# Mutating an antibody against a bacterial DUF3303 protein

The starting design is an antibody Fv, a paired heavy and light variable domain, set against a bacterial DUF3303 domain-containing protein. Its heavy-chain loops sit across the end of a target helix and the loop that follows.

The target sequence: MKYIVTYEIRSAGRDAAIARFKATGGPTPPGATLLGRWTRADFSGGYALVESDDVTAVLQFALSWNDLIEIGVEPVVEDAALAEVLGRMS

The starting design: VH: EVQLQQSGAEIVRSGASVKLSCAASGFPVTSIGIHWVKQRPEQGLEWIGWIAAQTGLTAYAPKFQGKATMTADTSSNTAYLQLSRLTSEDTAVYFCNGITYGPNGDKINYWGQGTTLTVSS VL: DVLMTQTPLSLPVSLGDQASISCRSSQSLLLEEDVYDLEWYLQKPGQSPKLLIYKASTRYSGVPDRFSGSGSGTDFTLKISRVEAEDLGVYYCFQSMHLPPTFGGGTKLEIK

Numbering runs sequentially along each chain rather than by an antibody scheme. All structures and binding effects here are computed, not measured, and may be mistaken.

Heavy H35 and W50 hydrogen bond to the backbone of target A23 and K22, respectively, while heavy Y101 lies against target R20 and T24 and heavy L57 against target F21. Along the target loop, heavy P28 and S31 meet P30, and heavy Q54 hydrogen bonds to T28. Heavy P103 reaches target L63 on another helix. Each mutant is built on the current lead, the best design so far, and compared with it.

1. Q: What does heavy S31G do in CDR-H1? A: Predicted binding is reduced. Serine rests against target P29 and P30, whereas glycine only grazes target P27 and T28. Even a small side chain seems useful against these proline rings. The starting design remains the current lead.

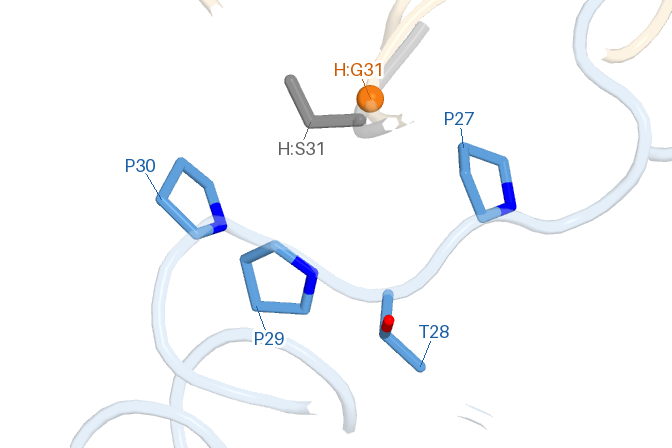
Heavy S31G near target P27, T28, P29 and P30, with the old side chain gray, the new one orange and target residues blue. In every panel, a dashed line is a polar contact in that particular model; only those that persist from model to model count as bonds in the text.

2. Q: How does heavy G105T fare in CDR-H3? A: The mutant is less likely to bind, by the model. Glycine brushes target R20, L63 and D67. Threonine settles against D67, and heavy G33 gains a backbone hydrogen bond to target T24. These gains don't explain the loss; perhaps a branched residue strains a loop shape that glycine allows.

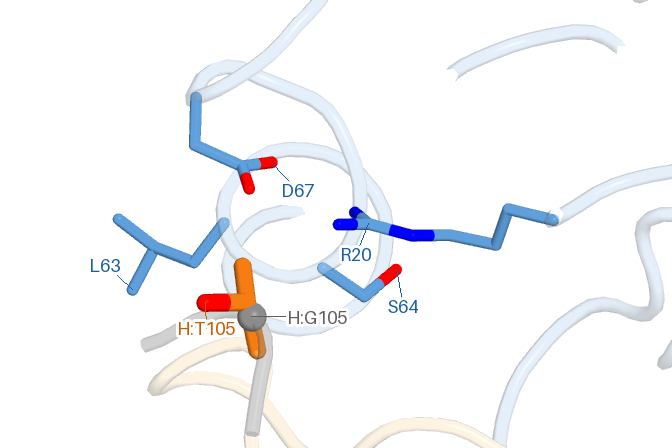
Heavy G105T with target R20, L63, S64 and D67.

3. Q: What comes of heavy A52Y in CDR-H2? A: Predicted binding is essentially unchanged. Alanine hardly reaches the target, while tyrosine covers target K22, T24 and G25 and hydrogen bonds to the backbone of F21 and K22. The heavy G33 bond to target T24 appears too. However, heavy W50 loses its packing with target K22 and G25, and heavy L57 loses target F21. The ring seems to trade one set of contacts for another, and alanine stays.

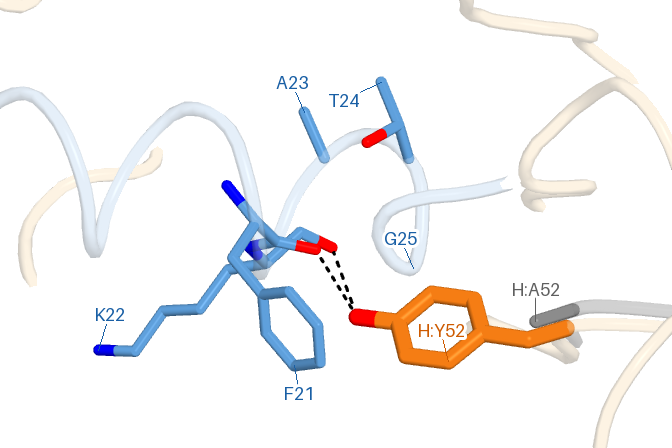
Heavy A52Y with target F21 through G25.

4. Q: And heavy N104G, in CDR-H3? A: Predicted binding is improved. Asparagine only skims target L63, but glycine forms a backbone-to-backbone hydrogen bond with it. Glycine can adopt angles that other residues find costly, which may let the loop line up this bond. The mutant becomes the current lead.

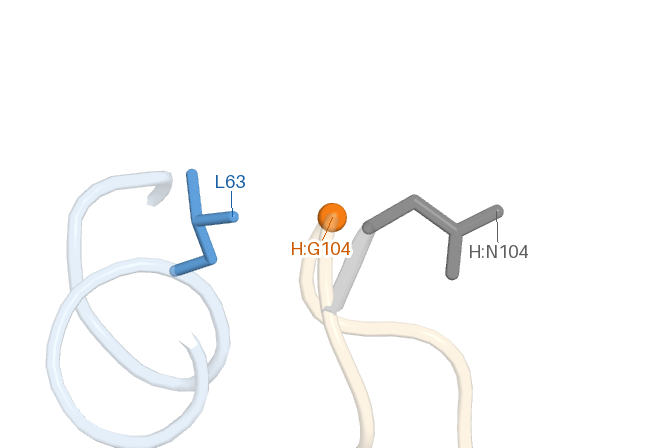
Heavy N104G beside target L63.

5. Q: What happens with heavy G102D, in the same loop? A: The model makes this mutant less likely to bind. Glycine lies lightly against target L63 and S64, and aspartate keeps only the faint S64 contact. Heavy G33 again bonds to target T24, but the new charge finds no partner, a plausible cost where water is partly excluded.

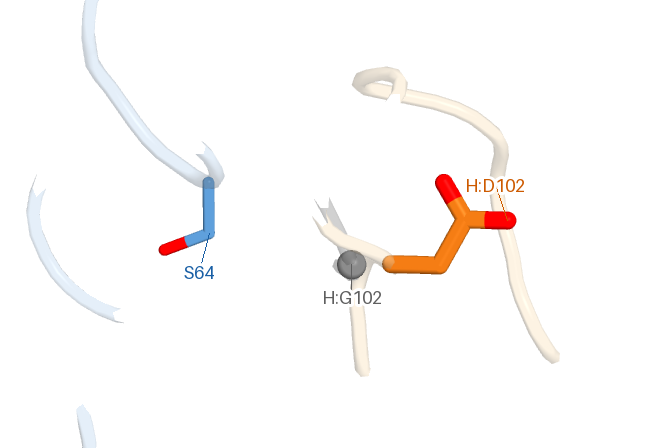
Heavy G102D beside target S64.

6. Q: How does heavy P28R play out in CDR-H1? A: It reduces predicted binding. Proline sits against target P30, a compact meeting of nonpolar rings, while the long, charged arginine finds no lasting contact. Losing that packing, and perhaps proline's stiffness, is the likely cause.

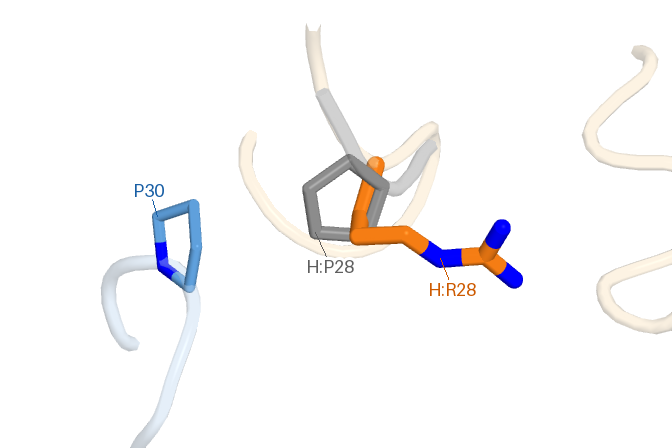
Heavy P28R near target P30.

7. Q: What about heavy I99K/G102L, both in CDR-H3? A: Predicted binding is sharply reduced. In the current lead, I99 just reaches target A23 and T24, and G102 target L63 and S64. The mutant cannot be placed reliably, so there are no new contacts to read. Buried charge or added bulk could be responsible, but the pair doesn't separate them.

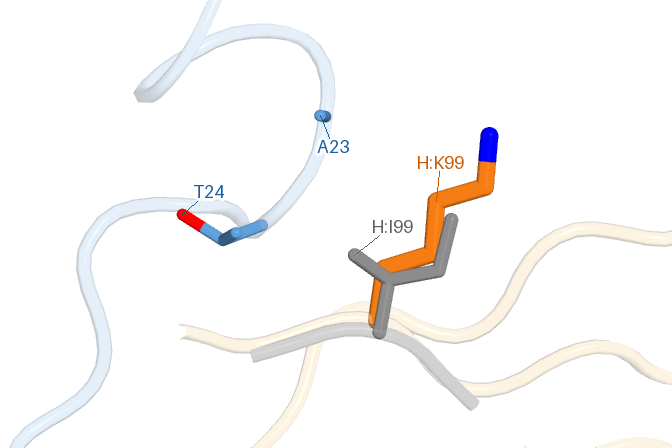
Heavy I99K, one mutation of the pair, with target A23 and T24.

8. Q: What does light M97F do in CDR-L3? A: Predicted binding stays about level. Methionine has no consistent target contact, and phenylalanine leans against target D15. An aromatic ring probably gains little beside a charged aspartate, and the mutation is not kept.

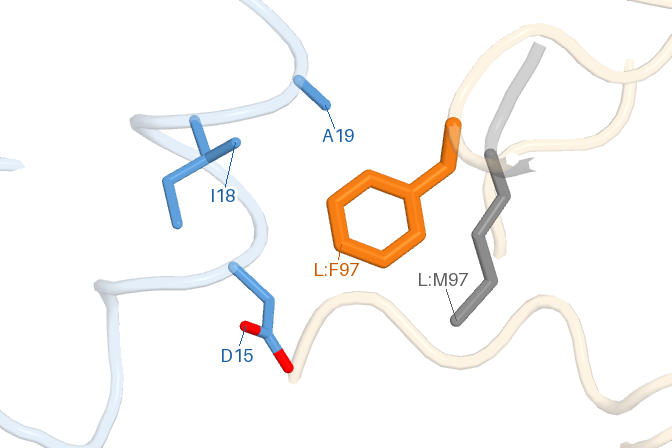
Light M97F with target D15, I18 and A19.

9. Q: How does heavy A53P fare in CDR-H2? A: This mutant is more likely to bind, by the model. Neither residue holds a contact with the target, so contacts don't explain it. Proline restricts the backbone and may steady the loop that carries heavy W50 and Q54. The current lead now has heavy A53P/N104G.

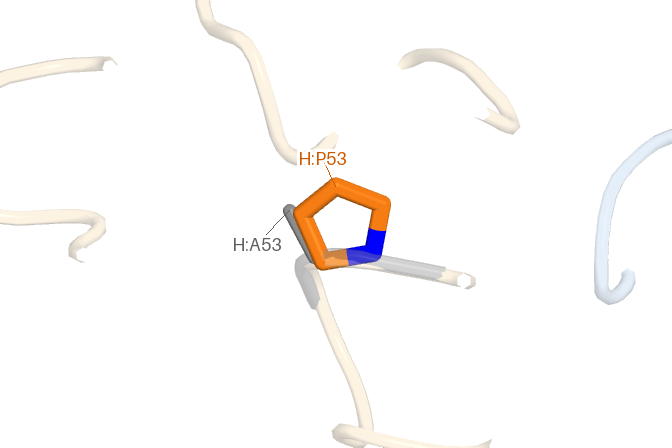
Heavy A53P, with no target residue close enough to draw.

10. Q: What follows from heavy Y101G in CDR-H3? A: Predicted binding is greatly reduced. Tyrosine spreads over target R20 and T24, while glycine merely grazes T24 and S64. Light K55 also ends up near target R20, pairing two positive charges. The heavy G33 bond to target T24 returns, but evidently cannot make up for the missing ring.

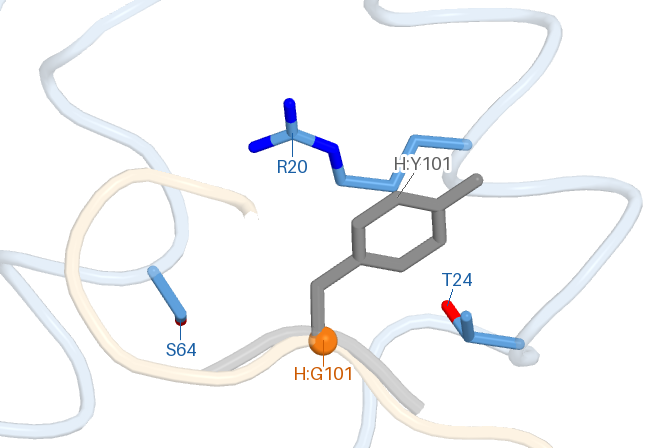
Heavy Y101G with target R20, T24 and S64.

11. Q: What do heavy G33A and light L99D do together? A: They improve predicted binding. In CDR-H1, glycine's faint contact with target A23 and T24 gives way to a methyl group nestled against T24. In CDR-L3, a leucine with no regular contact becomes an aspartate that forms a salt bridge with target K22. Both make chemical sense, but neither can be credited alone. Both join the current lead.

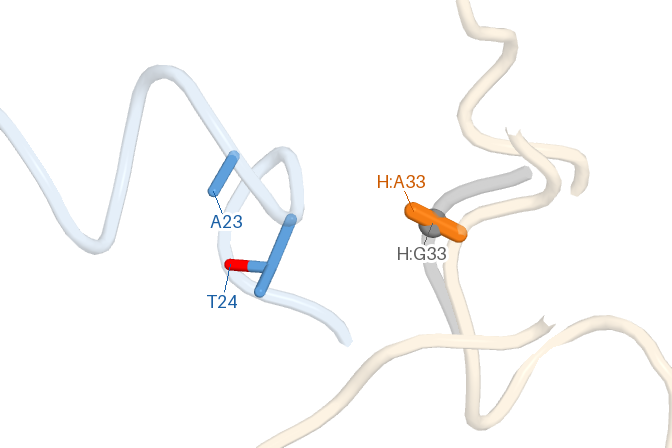
Heavy G33A, one mutation of the pair, with target A23 and T24.

12. Q: Where does heavy A33I take the design? A: It is far less likely to bind, by the model. Alanine fits against target T24, but with isoleucine no dependable complex emerges. The space beside the helix end is probably too tight for a larger, branched side chain.

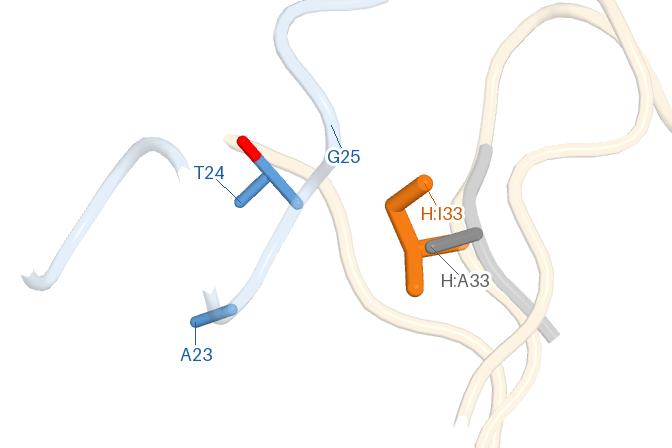
Heavy A33I with target A23, T24 and G25.

13. Q: What about heavy I32V/D106S, in CDR-H1 and CDR-H3? A: Predicted binding is about the same. Valine skims target P27 as isoleucine does, and neither residue at heavy 106 engages the target. Light K55 moves near the like-charged target R20, and light L31 loses target A16, with little net effect. Neither mutation is kept.

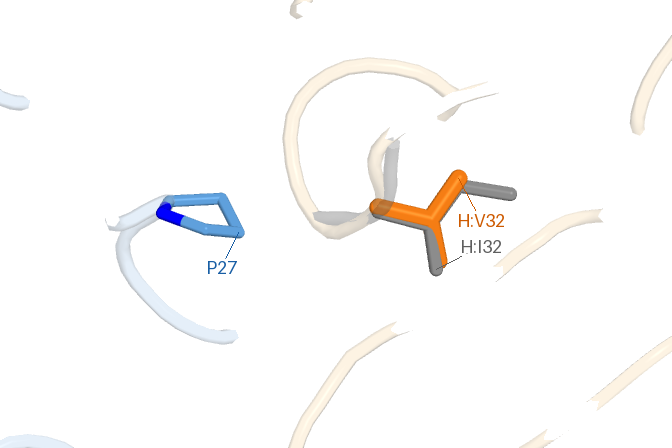
Heavy I32V, one mutation of the pair, beside target P27.

14. Q: How does heavy A33T fare? A: Predicted binding is steeply reduced. Threonine keeps alanine's contact with target T24 and adds a hydrogen bond to its backbone, but light E32 loses its bond to the backbone of target G13. As with isoleucine, the branch may be too bulky, here perhaps shifting the antibody enough to disturb a distant contact.

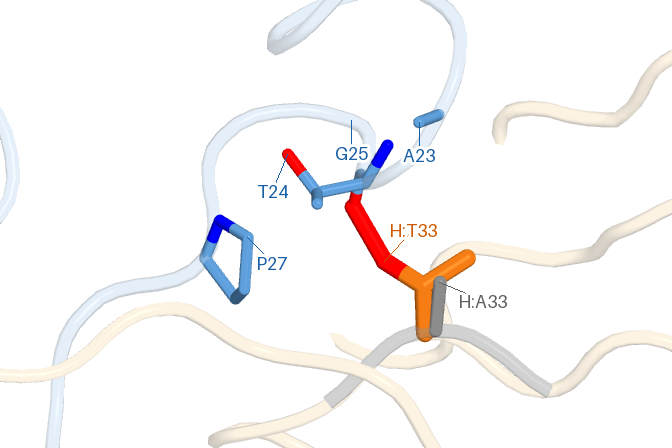
Heavy A33T with target A23, T24, G25 and P27.

15. Q: What does heavy Y101F do? A: It leaves predicted binding effectively unchanged. Phenylalanine covers target R20 and T24 just as tyrosine does. Alongside the glycine mutant, this suggests that the ring matters and the hydroxyl is dispensable. Tyrosine stays.

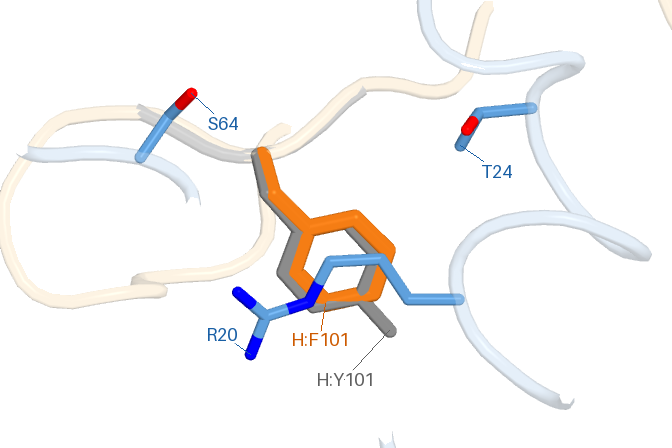
Heavy Y101F with target R20, T24 and S64.

16. Q: What does light M97F do in the updated current lead? A: Again, predicted binding is roughly unchanged. Phenylalanine reaches target D15, which methionine does not, while light L31 loses its contact with target A19. The two may cancel, and methionine is retained.

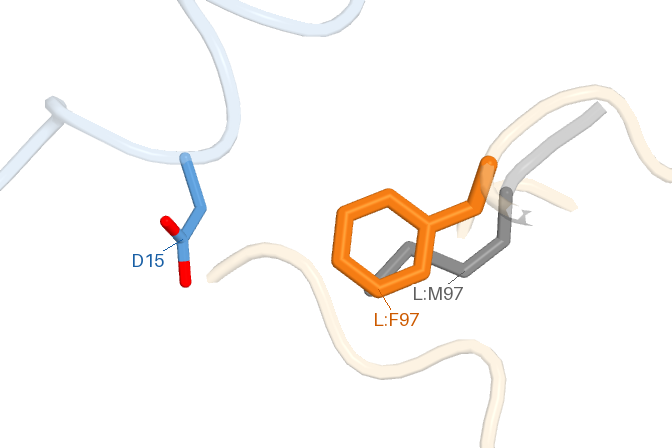
Light M97F beside target D15.

17. Q: And heavy I32V on its own? A: By the model, the mutant is about as likely to bind. Either side chain only brushes target P27. Light E32 gains a hydrogen bond to the backbone of target D15, while light L31 loses target A16. Isoleucine's extra carbon seems to matter little, and the current lead stands.

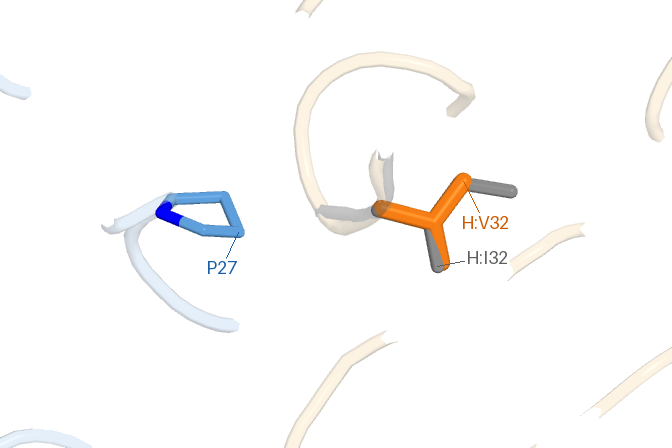
Heavy I32V beside target P27.

18. Q: What comes of heavy S31I/A33Y in CDR-H1? A: Predicted binding is heavily reduced. Serine and alanine fit against target P29, P30 and T24, but the bulkier pair yields no trustworthy placement. Tyrosine crowding position 33 would agree with the isoleucine and threonine mutants there, although S31I may contribute too.

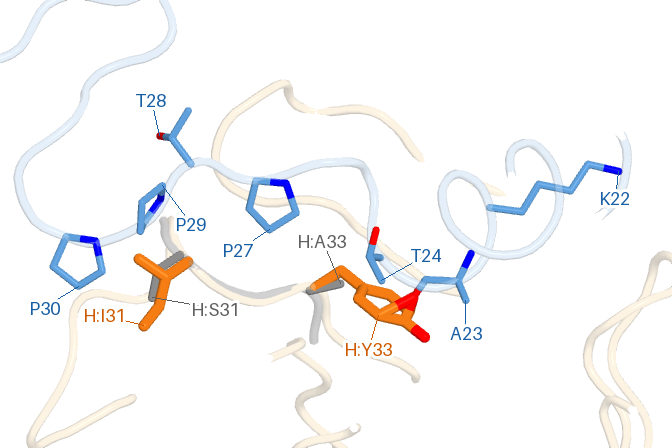
Heavy S31I/A33Y with target K22 to T24 and P27 to P30.

The best design overall is mutant 11, carrying heavy G33A/A53P/N104G and light L99D. Its predicted binding is greatly improved over the start, and its interface is modelled with confidence.

The final design: VH: EVQLQQSGAEIVRSGASVKLSCAASGFPVTSIAIHWVKQRPEQGLEWIGWIAPQTGLTAYAPKFQGKATMTADTSSNTAYLQLSRLTSEDTAVYFCNGITYGPGGDKINYWGQGTTLTVSS VL: DVLMTQTPLSLPVSLGDQASISCRSSQSLLLEEDVYDLEWYLQKPGQSPKLLIYKASTRYSGVPDRFSGSGSGTDFTLKISRVEAEDLGVYYCFQSMHDPPTFGGGTKLEIK

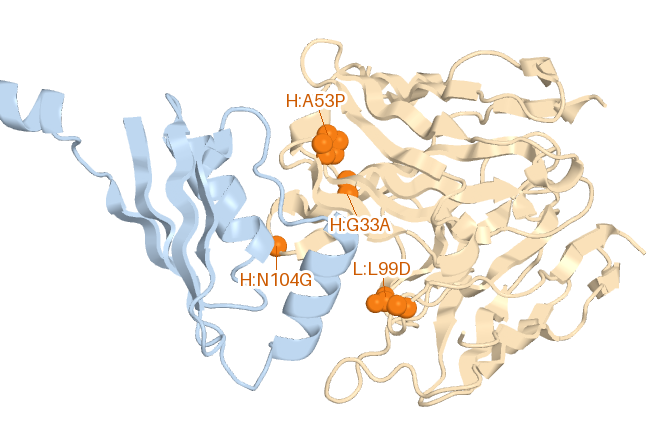
The whole final complex, with the target pale blue, the binder pale orange and side chains that differ from the start as orange spheres.

So what does this target want? The predictions favor a close fit around target R20 to G25: an aromatic ring at heavy 101, heavy H35 and W50 bonding to the backbone, heavy L57 against F21, and alanine at heavy 33 paired with aspartate at light 99 for target K22. Along the target loop, they favor keeping heavy P28 and S31 against the prolines, with heavy Q54 bonding to T28. Light L31 and E32 extend the modelled interface to target G13, D15, A16 and A19.

Backbone shape appears to count too. The predictions favor proline at heavy 53 and glycine at heavy 102, 104 and 105, around the heavy P103 that meets target Q60 and L63. They argue against anything larger than alanine at heavy 33, against stripping the side chain from heavy 31 or 101, and against unpartnered charges at heavy 28 or 102. Extra rings at heavy 52 or light 97 add contacts without a predicted gain.